How does an antibody grip a helical surface where leucine, methionine and glycine lie among acidic side chains? It has to cover the nonpolar patches without leaving a buried carboxylate short of partners. That is the problem posed by this site on a MYM-type domain-containing protein from Gammaproteobacteria.

Target: MRDHLYYRCAVCHRPPRGFCWLDPNREQPPERRRASFRRFCSRDCQDLYYQLQRKGVAMNRTDLEQKAAESVLGPLGDYVMQVGMDKGLGQYSKAEILGLVDTILEAYHRTLQELYKDEVPF

Starting antibody Fv: VH: EVQLVESGGGLVKPGGSLRLSCAASGFTYTPPFMNWVRQAPGKGLEWVGRIAGRVFGYPTDYAAPVKGRFTISRDDSKNTLYLQMNSLKSEDTAVYYCTTLRYDFLTGQGYAYWGQGTLVTVSS VL: QSVLTQPPSVSGAPGQRVTISCTGSSSDIGAGNSVYWYQQLPGTAPKLIIYGSTKRPSGVPDRFSASKSGPSASLAITGLQAEDEADYYCQSFDKSGGVSMVFGTGTKVTVL

The two are predicted to dock like this:
Amino acid sequence: MRDHLYYRCAVCHRPPRGFCWLDPNREQPPERRRASFRRFCSRDCQDLYYQLQRKGVAMNRTDLEQKAAESVLGPLGDYVMQVGMDKGLGQYSKAEILGLVDTILEAYHRTLQELYKDEVPF
Amino acid sequence: EVQLVESGGGLVKPGGSLRLSCAASGFTYTPPFMNWVRQAPGKGLEWVGRIAGRVFGYPTDYAAPVKGRFTISRDDSKNTLYLQMNSLKSEDTAVYYCTTLRYDFLTGQGYAYWGQGTLVTVSS
Amino acid sequence: QSVLTQPPSVSGAPGQRVTISCTGSSSDIGAGNSVYWYQQLPGTAPKLIIYGSTKRPSGVPDRFSASKSGPSASLAITGLQAEDEADYYCQSFDKSGGVSMVFGTGTKVTVL
């Protein structure tokens, strides 16, 4: 079964950078099923993911991805409000489009990282 | 509930300096653009400058009359916007507002948030 | 810095229609940038009444309407009421030398 997390960091979804391992949940009871392979962009994301797995914190990645995607709507709306609400995307300049892309990507990745940090027990 | 509150206004002599603050509360994320707008007594609204957010590297833009004298900065950890005003002139006398425009895709509604303003008086 | 030109004042009797023009340039309204309108009562911060050139925020009566054509915009108030007596400002963005807000010169609306 192909796991979409193979192609991106399992925590922040940035491109992986050579940090990877078999998911320690392979030793979990059978009622906890996960794809066995995980990749990360950094040691920080790798360590965060490992801490959550060691403590038995169950993460619903679909819920976190949905929350991160929804978090984009605020910054995106504020960007469009000031850049141009009465013109189509084809009328945006290259710089305006790249700013829109940067707004989306920053909000998404930062929110995912923050949601993972909030799940770490003390 | 979103609020913007300006502070730091007062009386200052020409050539003096003053630092204004704009405290933001109720925001679930840092606004991508924040503006300073001023209004001289009995006069219209005049844009002073803006600062963009972290995603853009905090670039600033200034109105010509204040360029080189005023500096906008922000501290996202405190949700606070600053206006450092140096070499103040009598024509800088105004109420200073911080403001931002927002759009909520879920409701299809646009908003403007303005603080109550803080008065700066530049007089000998 | 560019400025948007508005008439200094307009007046009308209760129930009448008034319009406020807002004339910009090819670098602001004429570049396709959005127009915003603010109502300012004495001693208060401006209140947004139009955004995105034609849209009303929630709570703004439908007797306020606006349009944009080329480098110009217009605000219309129909069914003029005493509480509409205020200063009105248009606002757009100018992106020719960086990104700046551009405000109109302001219009006092008087209800006769």

All structures and outcomes here are predictions, with no affinity measurements behind them. HC and LC mark the binder's heavy and light chains, and residues without a prefix belong to the target. Numbering is sequential along each chain. Each mutant is compared with the reference, the best design so far.

## Mutant 1: HC 32

HC Pro32→Leu replaces a CDR-H1 proline resting against Asp78. The mutation is predicted to be beneficial. Leucine keeps that contact, reaches Tyr79 and hydrogen-bonds to Asp78 through its backbone. Proline has no amide hydrogen, so gaining a donor probably helps, although some CDR-H3 contacts with Asp78 disappear. This mutant becomes the reference.

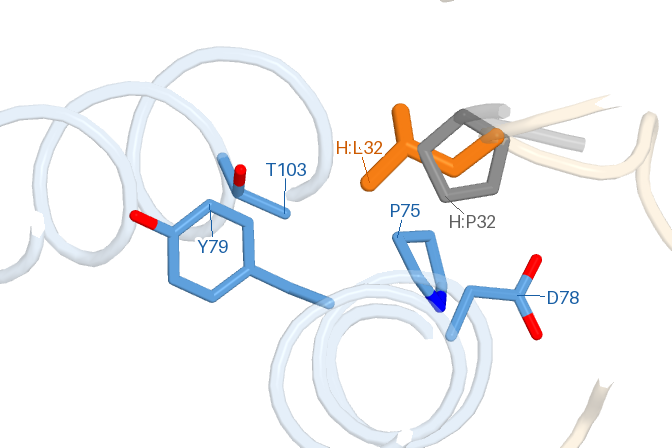
HC Pro32→Leu near Asp78 and Tyr79, with the old side chain gray, the new orange and target residues blue. Only one of the repeated predictions is pictured each time, with dashes for its possible hydrogen bonds; some don't hold up in repeat predictions, and the text doesn't count them.

## Mutant 2: HC 56

HC Phe56→Tyr adds a hydroxyl to a CDR-H2 ring touching Tyr79 and Gly99. The predicted effect is neutral. Tyrosine hydrogen-bonds to Thr103 and the Gly99 backbone, perhaps only repaying the cost of taking the hydroxyl out of water. Phenylalanine stays.

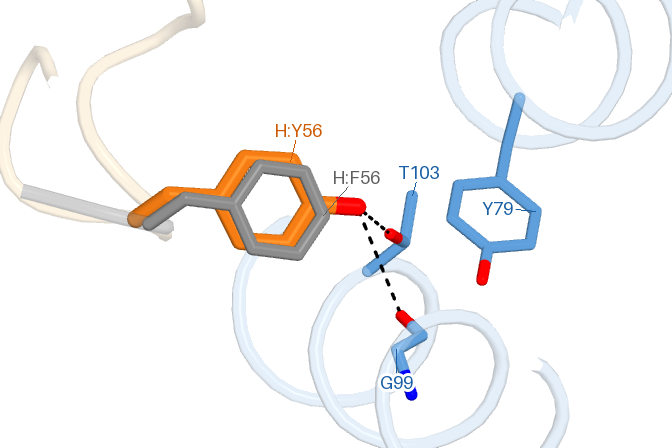
HC Phe56→Tyr beside Tyr79, Gly99 and Thr103.

## Mutant 3: CDR-H1, H3 and L3

HC Leu32→Asp and HC Arg102→Val alter two partners of Asp78, the second a salt bridge. HC Phe105→Ile replaces a ring covering Leu73, Leu76, Gly77 and Val80, and LC Phe93→Tyr modifies one against Gln82. Predicted affinity decreases sharply, and no reliable binding pose emerges. Putting an acid near Asp78 while removing a positive charge plausibly causes repulsion, but the mutations cannot be separated.

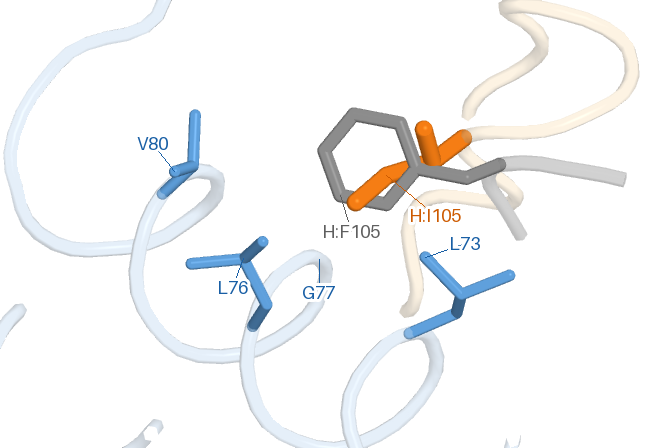
HC Phe105→Ile with Leu73, Leu76, Gly77 and Val80.

## Mutant 4: CDR-H3 and L1

HC Arg102→Asp reverses the charge facing Asp78, while HC Gly110→Tyr and HC Tyr111→Asp change residues that graze Met81. LC Ser34→Lys replaces a hydrogen-bond partner of Met85 and Asp86. Together they are predicted to weaken binding greatly. The complex cannot be modelled with confidence, so repulsion from Asp78 and crowding near Met81 remain conjectures.

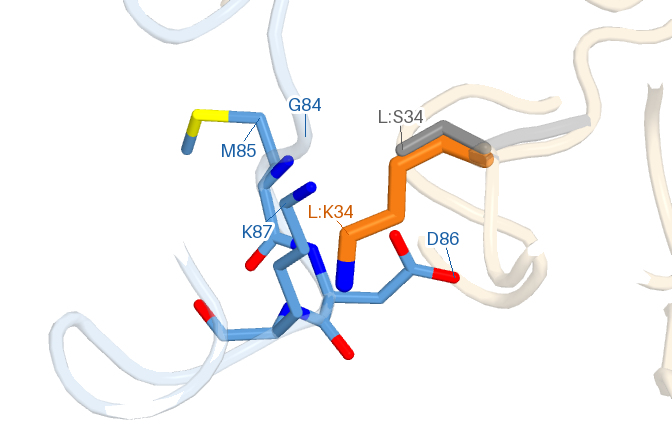
LC Ser34→Lys near Met85 and Asp86, overlaid on the reference pose.

## Mutant 5: HC 110 and the light chain

HC Gly110→Leu and the framework mutation LC Tyr51→Leu lie beside Met81. LC Phe93→Ile faces Gln82, and LC Lys95→Gln replaces a lysine bonded to Glu96 and the Val83 backbone. The predicted effect is negative. Both leucines contact Met81, but isoleucine scarcely reaches Gln82, the Glu96 salt bridge becomes a hydrogen bond, and LC Ser53 releases Asp86. These losses may outweigh the added packing.

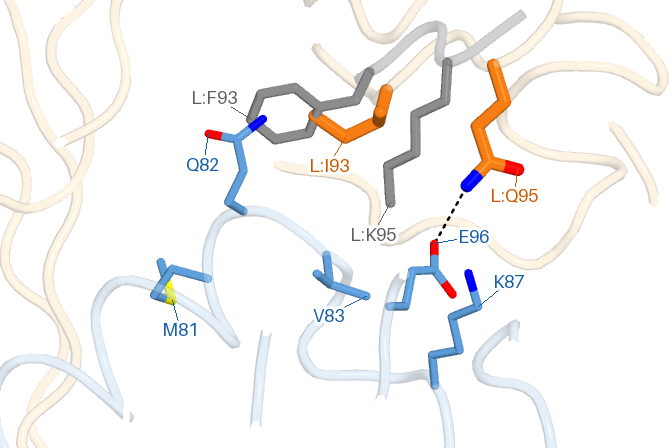
LC Lys95→Gln and LC Phe93→Ile near Gln82, Val83 and Glu96.

## Mutant 6: LC 99

LC Val99→Ala shortens a CDR-L3 residue that only brushes Gln82. It is predicted to be neutral and is not kept. Alanine's contact is just as marginal, suggesting that valine contributes little.

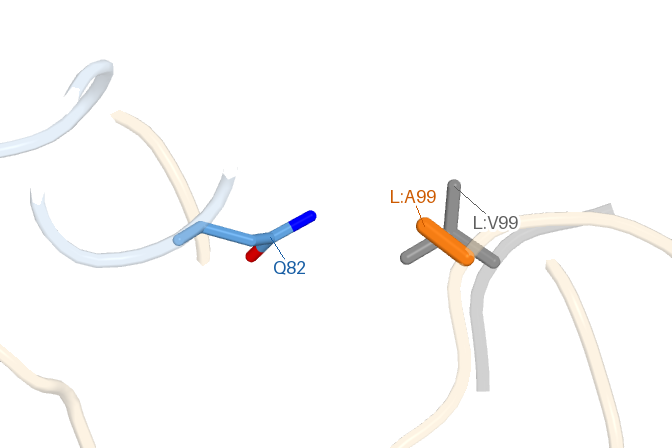
LC Val99→Ala beside Gln82.

## Mutant 7: CDR-H3

HC Leu101→Lys, HC Arg102→Thr, HC Tyr103→His and HC Phe105→Leu remodel the loop lying along the target from Leu73 to Met85. The combination is predicted to be deleterious. Lysine and histidine preserve their predecessors' contacts, but threonine cannot form the Asp78 salt bridge and leucine misses Val80. More polar side chains against Met81 may also cost something, though no single cause is isolated.

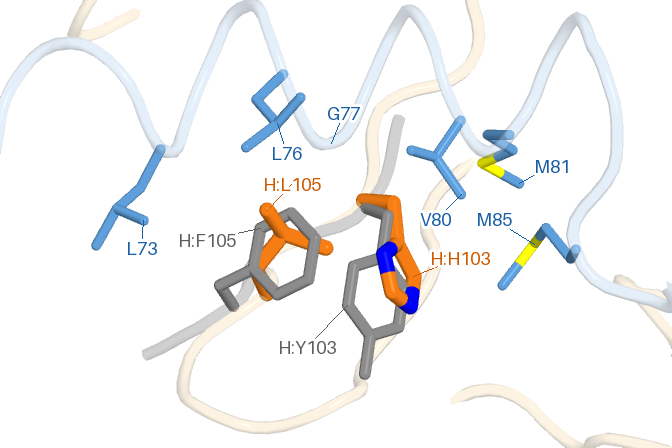
HC Tyr103→His and HC Phe105→Leu with Leu73, Gly77, Val80 and Met81.

## Mutant 8: CDR-H3 and LC 34

HC Arg102→Lys, HC Tyr103→Arg and HC Phe105→Pro change the Asp78 partner and both rings over Gly77. LC Ser34→Leu removes a hydroxyl beside Asp86. The predicted effect is strongly negative. Lysine maintains the salt bridge, but arginine loses Met81 and Met85, proline retains only Leu73, and hydrogen bonds to Asp86 vanish. Uncovering nonpolar surface while pressing leucine against a carboxylate is a likely explanation.

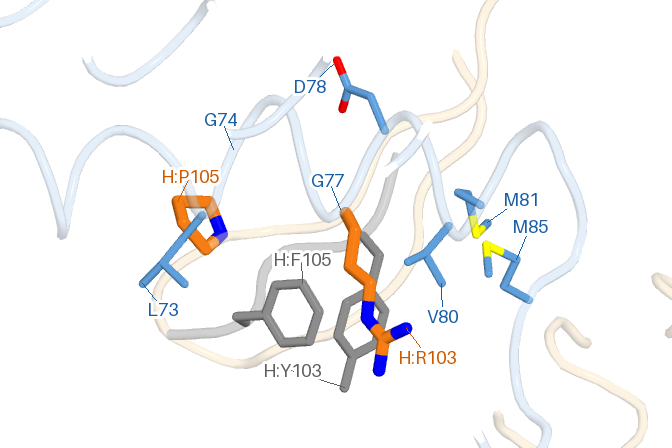
HC Tyr103→Arg and HC Phe105→Pro near Leu73, Gly77, Met81 and Met85.

## Mutant 9: HC 33

HC Phe33→Ser removes a CDR-H1 ring seated against Asp78, Tyr79 and Gln82. Predicted affinity decreases steeply, leaving no dependable pose. Since this mutation stands alone, the ring appears to be an anchor whose broad surface serine cannot replace.

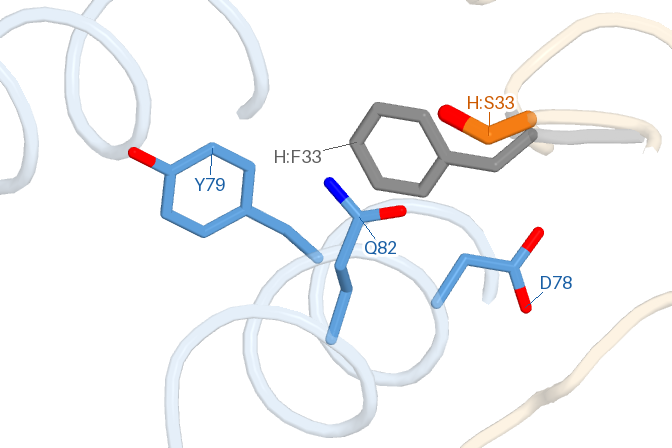
HC Phe33→Ser overlaid on the reference pose, with Asp78, Tyr79 and Gln82.

## Mutant 10: HC 103

HC Tyr103→Trp enlarges the ring covering Gly77, Met81 and Met85. This is predicted to weaken binding. Tryptophan touches the same residues, while nearby HC Phe105 loses Val80. The larger ring may disturb the loop's fit without reaching new partners.

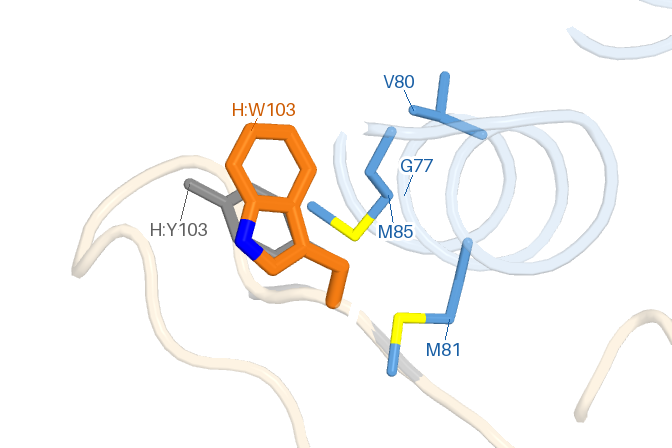
HC Tyr103→Trp among Gly77, Val80, Met81 and Met85.

## Mutant 11: HC 50

HC Arg50→Val replaces a CDR-H2 arginine just within reach of Gln82. Predicted affinity is essentially unchanged. Valine makes no lasting target contact, so the position seems peripheral. The reference is still mutant 1.

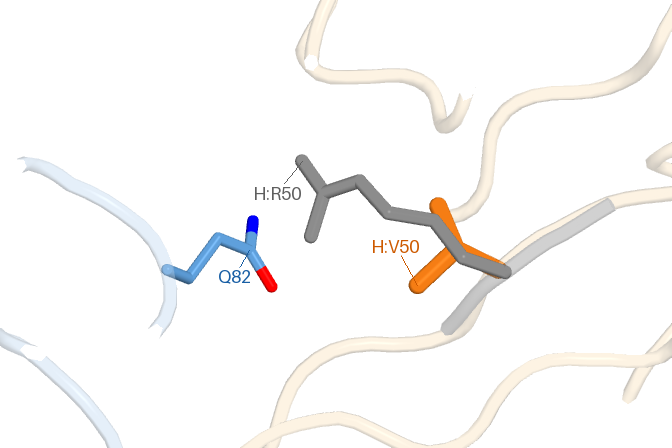
HC Arg50→Val near Gln82.

## Mutant 12: LC 99

LC Val99→Tyr returns to the valine that skims Gln82. Predicted affinity increases. Tyrosine lies against Gln82, Val83 and Glu96 and hydrogen-bonds to the glutamate. Its length and hydroxyl probably engage a surface that neither valine nor alanine can reach. The mutation joins HC Leu32 in the reference.

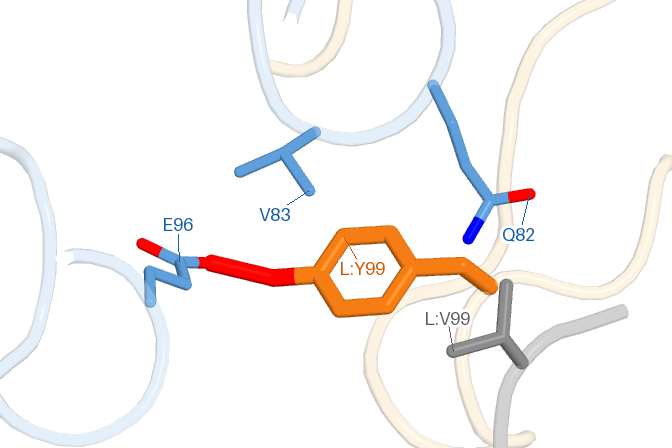
LC Val99→Tyr with Gln82, Val83 and Glu96.

## Mutant 13: HC 103 and the LC loops

HC Tyr103→Trp, over the methionines, now accompanies LC Gly32→Gln at the fringe of Asp86 and Lys87. LC Ser53→Arg and LC Tyr99→Ser replace hydrogen-bond partners of Asp86 and Glu96, respectively. The set is predicted to be highly deleterious. LC Ser99 has no stable contact, and LC Ser34 loses its bond to Asp86, although the arginine's backbone makes one. Mutants 10 and 12 suggest that both tyrosine replacements contribute.

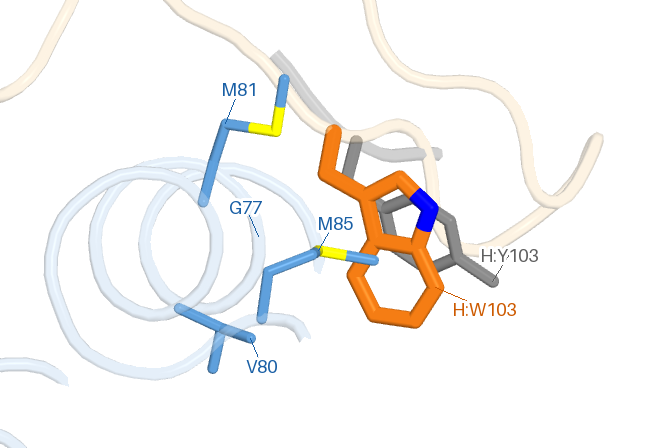
HC Tyr103→Trp beside Gly77, Val80, Met81 and Met85.

## Mutant 14: CDR-H1, H3, L1 and L2

HC Thr30→Pro changes a residue grazing Asp78, and HC Arg102→Thr removes the salt bridge to it. LC Asp28→Asn alters a residue without persistent target contact, and LC Gly52→Thr one lightly touching Met85 and Asp86. The combination is predicted to strengthen binding, and all four mutations enter the reference.

LC Thr52 now sits against Met85, a plausible but unisolated source of the gain. HC Thr102 only brushes Asp78 and Met81, and the proline and asparagine have no stable contacts to explain any effect. The salt bridge is evidently dispensable here, which cautions against blaming its loss alone for earlier outcomes.

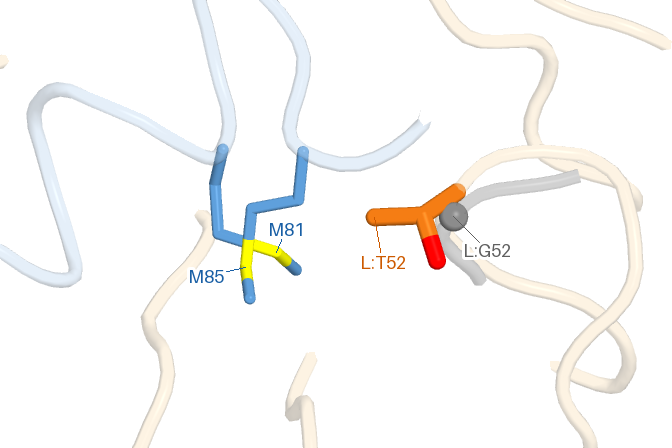
LC Gly52→Thr near Met81 and Met85.

## Mutant 15: CDR-H1, L1 and L3

HC Leu32→Lys and HC Phe33→Asn replace the pair against Asp78 and Tyr79. LC Ser34→Phe changes a partner of Asp86, and LC Phe93→Tyr one of Gln82. Predicted affinity decreases greatly, with no trustworthy pose. Losing the HC Phe33 ring may be enough, judging from mutant 9, though the other mutations could contribute.

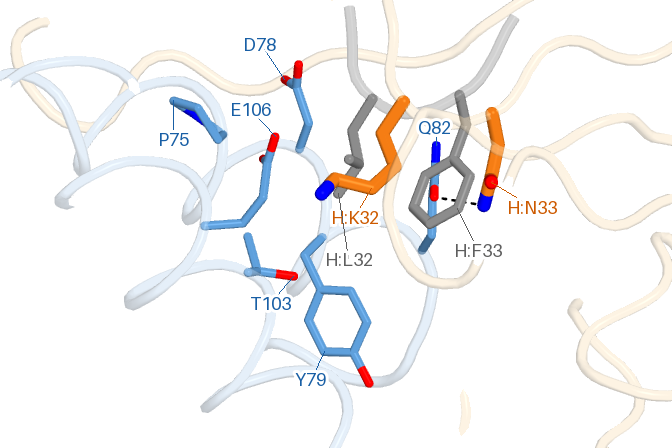
HC Leu32→Lys and HC Phe33→Asn with Asp78, Tyr79 and Gln82.

## What the predictions favor

Mutant 14 is the best design overall, with predicted binding far stronger than at the start. It carries HC Thr30→Pro, HC Pro32→Leu, HC Arg102→Thr, LC Asp28→Asn, LC Gly52→Thr and LC Val99→Tyr.

Final sequence: VH: EVQLVESGGGLVKPGGSLRLSCAASGFTYPPLFMNWVRQAPGKGLEWVGRIAGRVFGYPTDYAAPVKGRFTISRDDSKNTLYLQMNSLKSEDTAVYYCTTLTYDFLTGQGYAYWGQGTLVTVSS VL: QSVLTQPPSVSGAPGQRVTISCTGSSSNIGAGNSVYWYQQLPGTAPKLIIYTSTKRPSGVPDRFSASKSGPSASLAITGLQAEDEADYYCQSFDKSGGYSMVFGTGTKVTVL

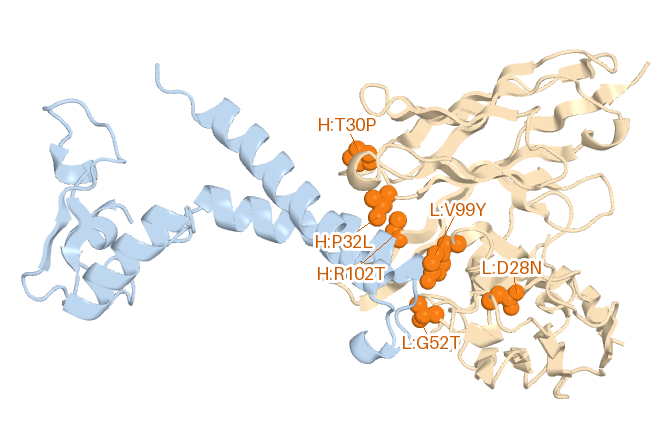
The final complex, with the target pale blue, the binder pale orange and mutated side chains as orange spheres.

The predictions favor nonpolar and aromatic cover along the helix from Leu73 to Val83. Single mutations support leucine at HC 32, phenylalanine at HC 33, tyrosine over tryptophan at HC 103, and tyrosine at LC 99, reaching Glu96. Combined mutations more tentatively support phenylalanine at HC 105 and LC 93, threonine at LC 52 against Met85, lysine at LC 95, and small hydrogen-bonding serines at LC 34 and LC 53 around Asp86.

They disfavor stripping away the central rings and, less certainly, placing acids near Asp78 or bulky residues around Asp86. Extra hydrogen bonds alone need not improve predicted affinity: polar groups seem most useful when they come with new packing.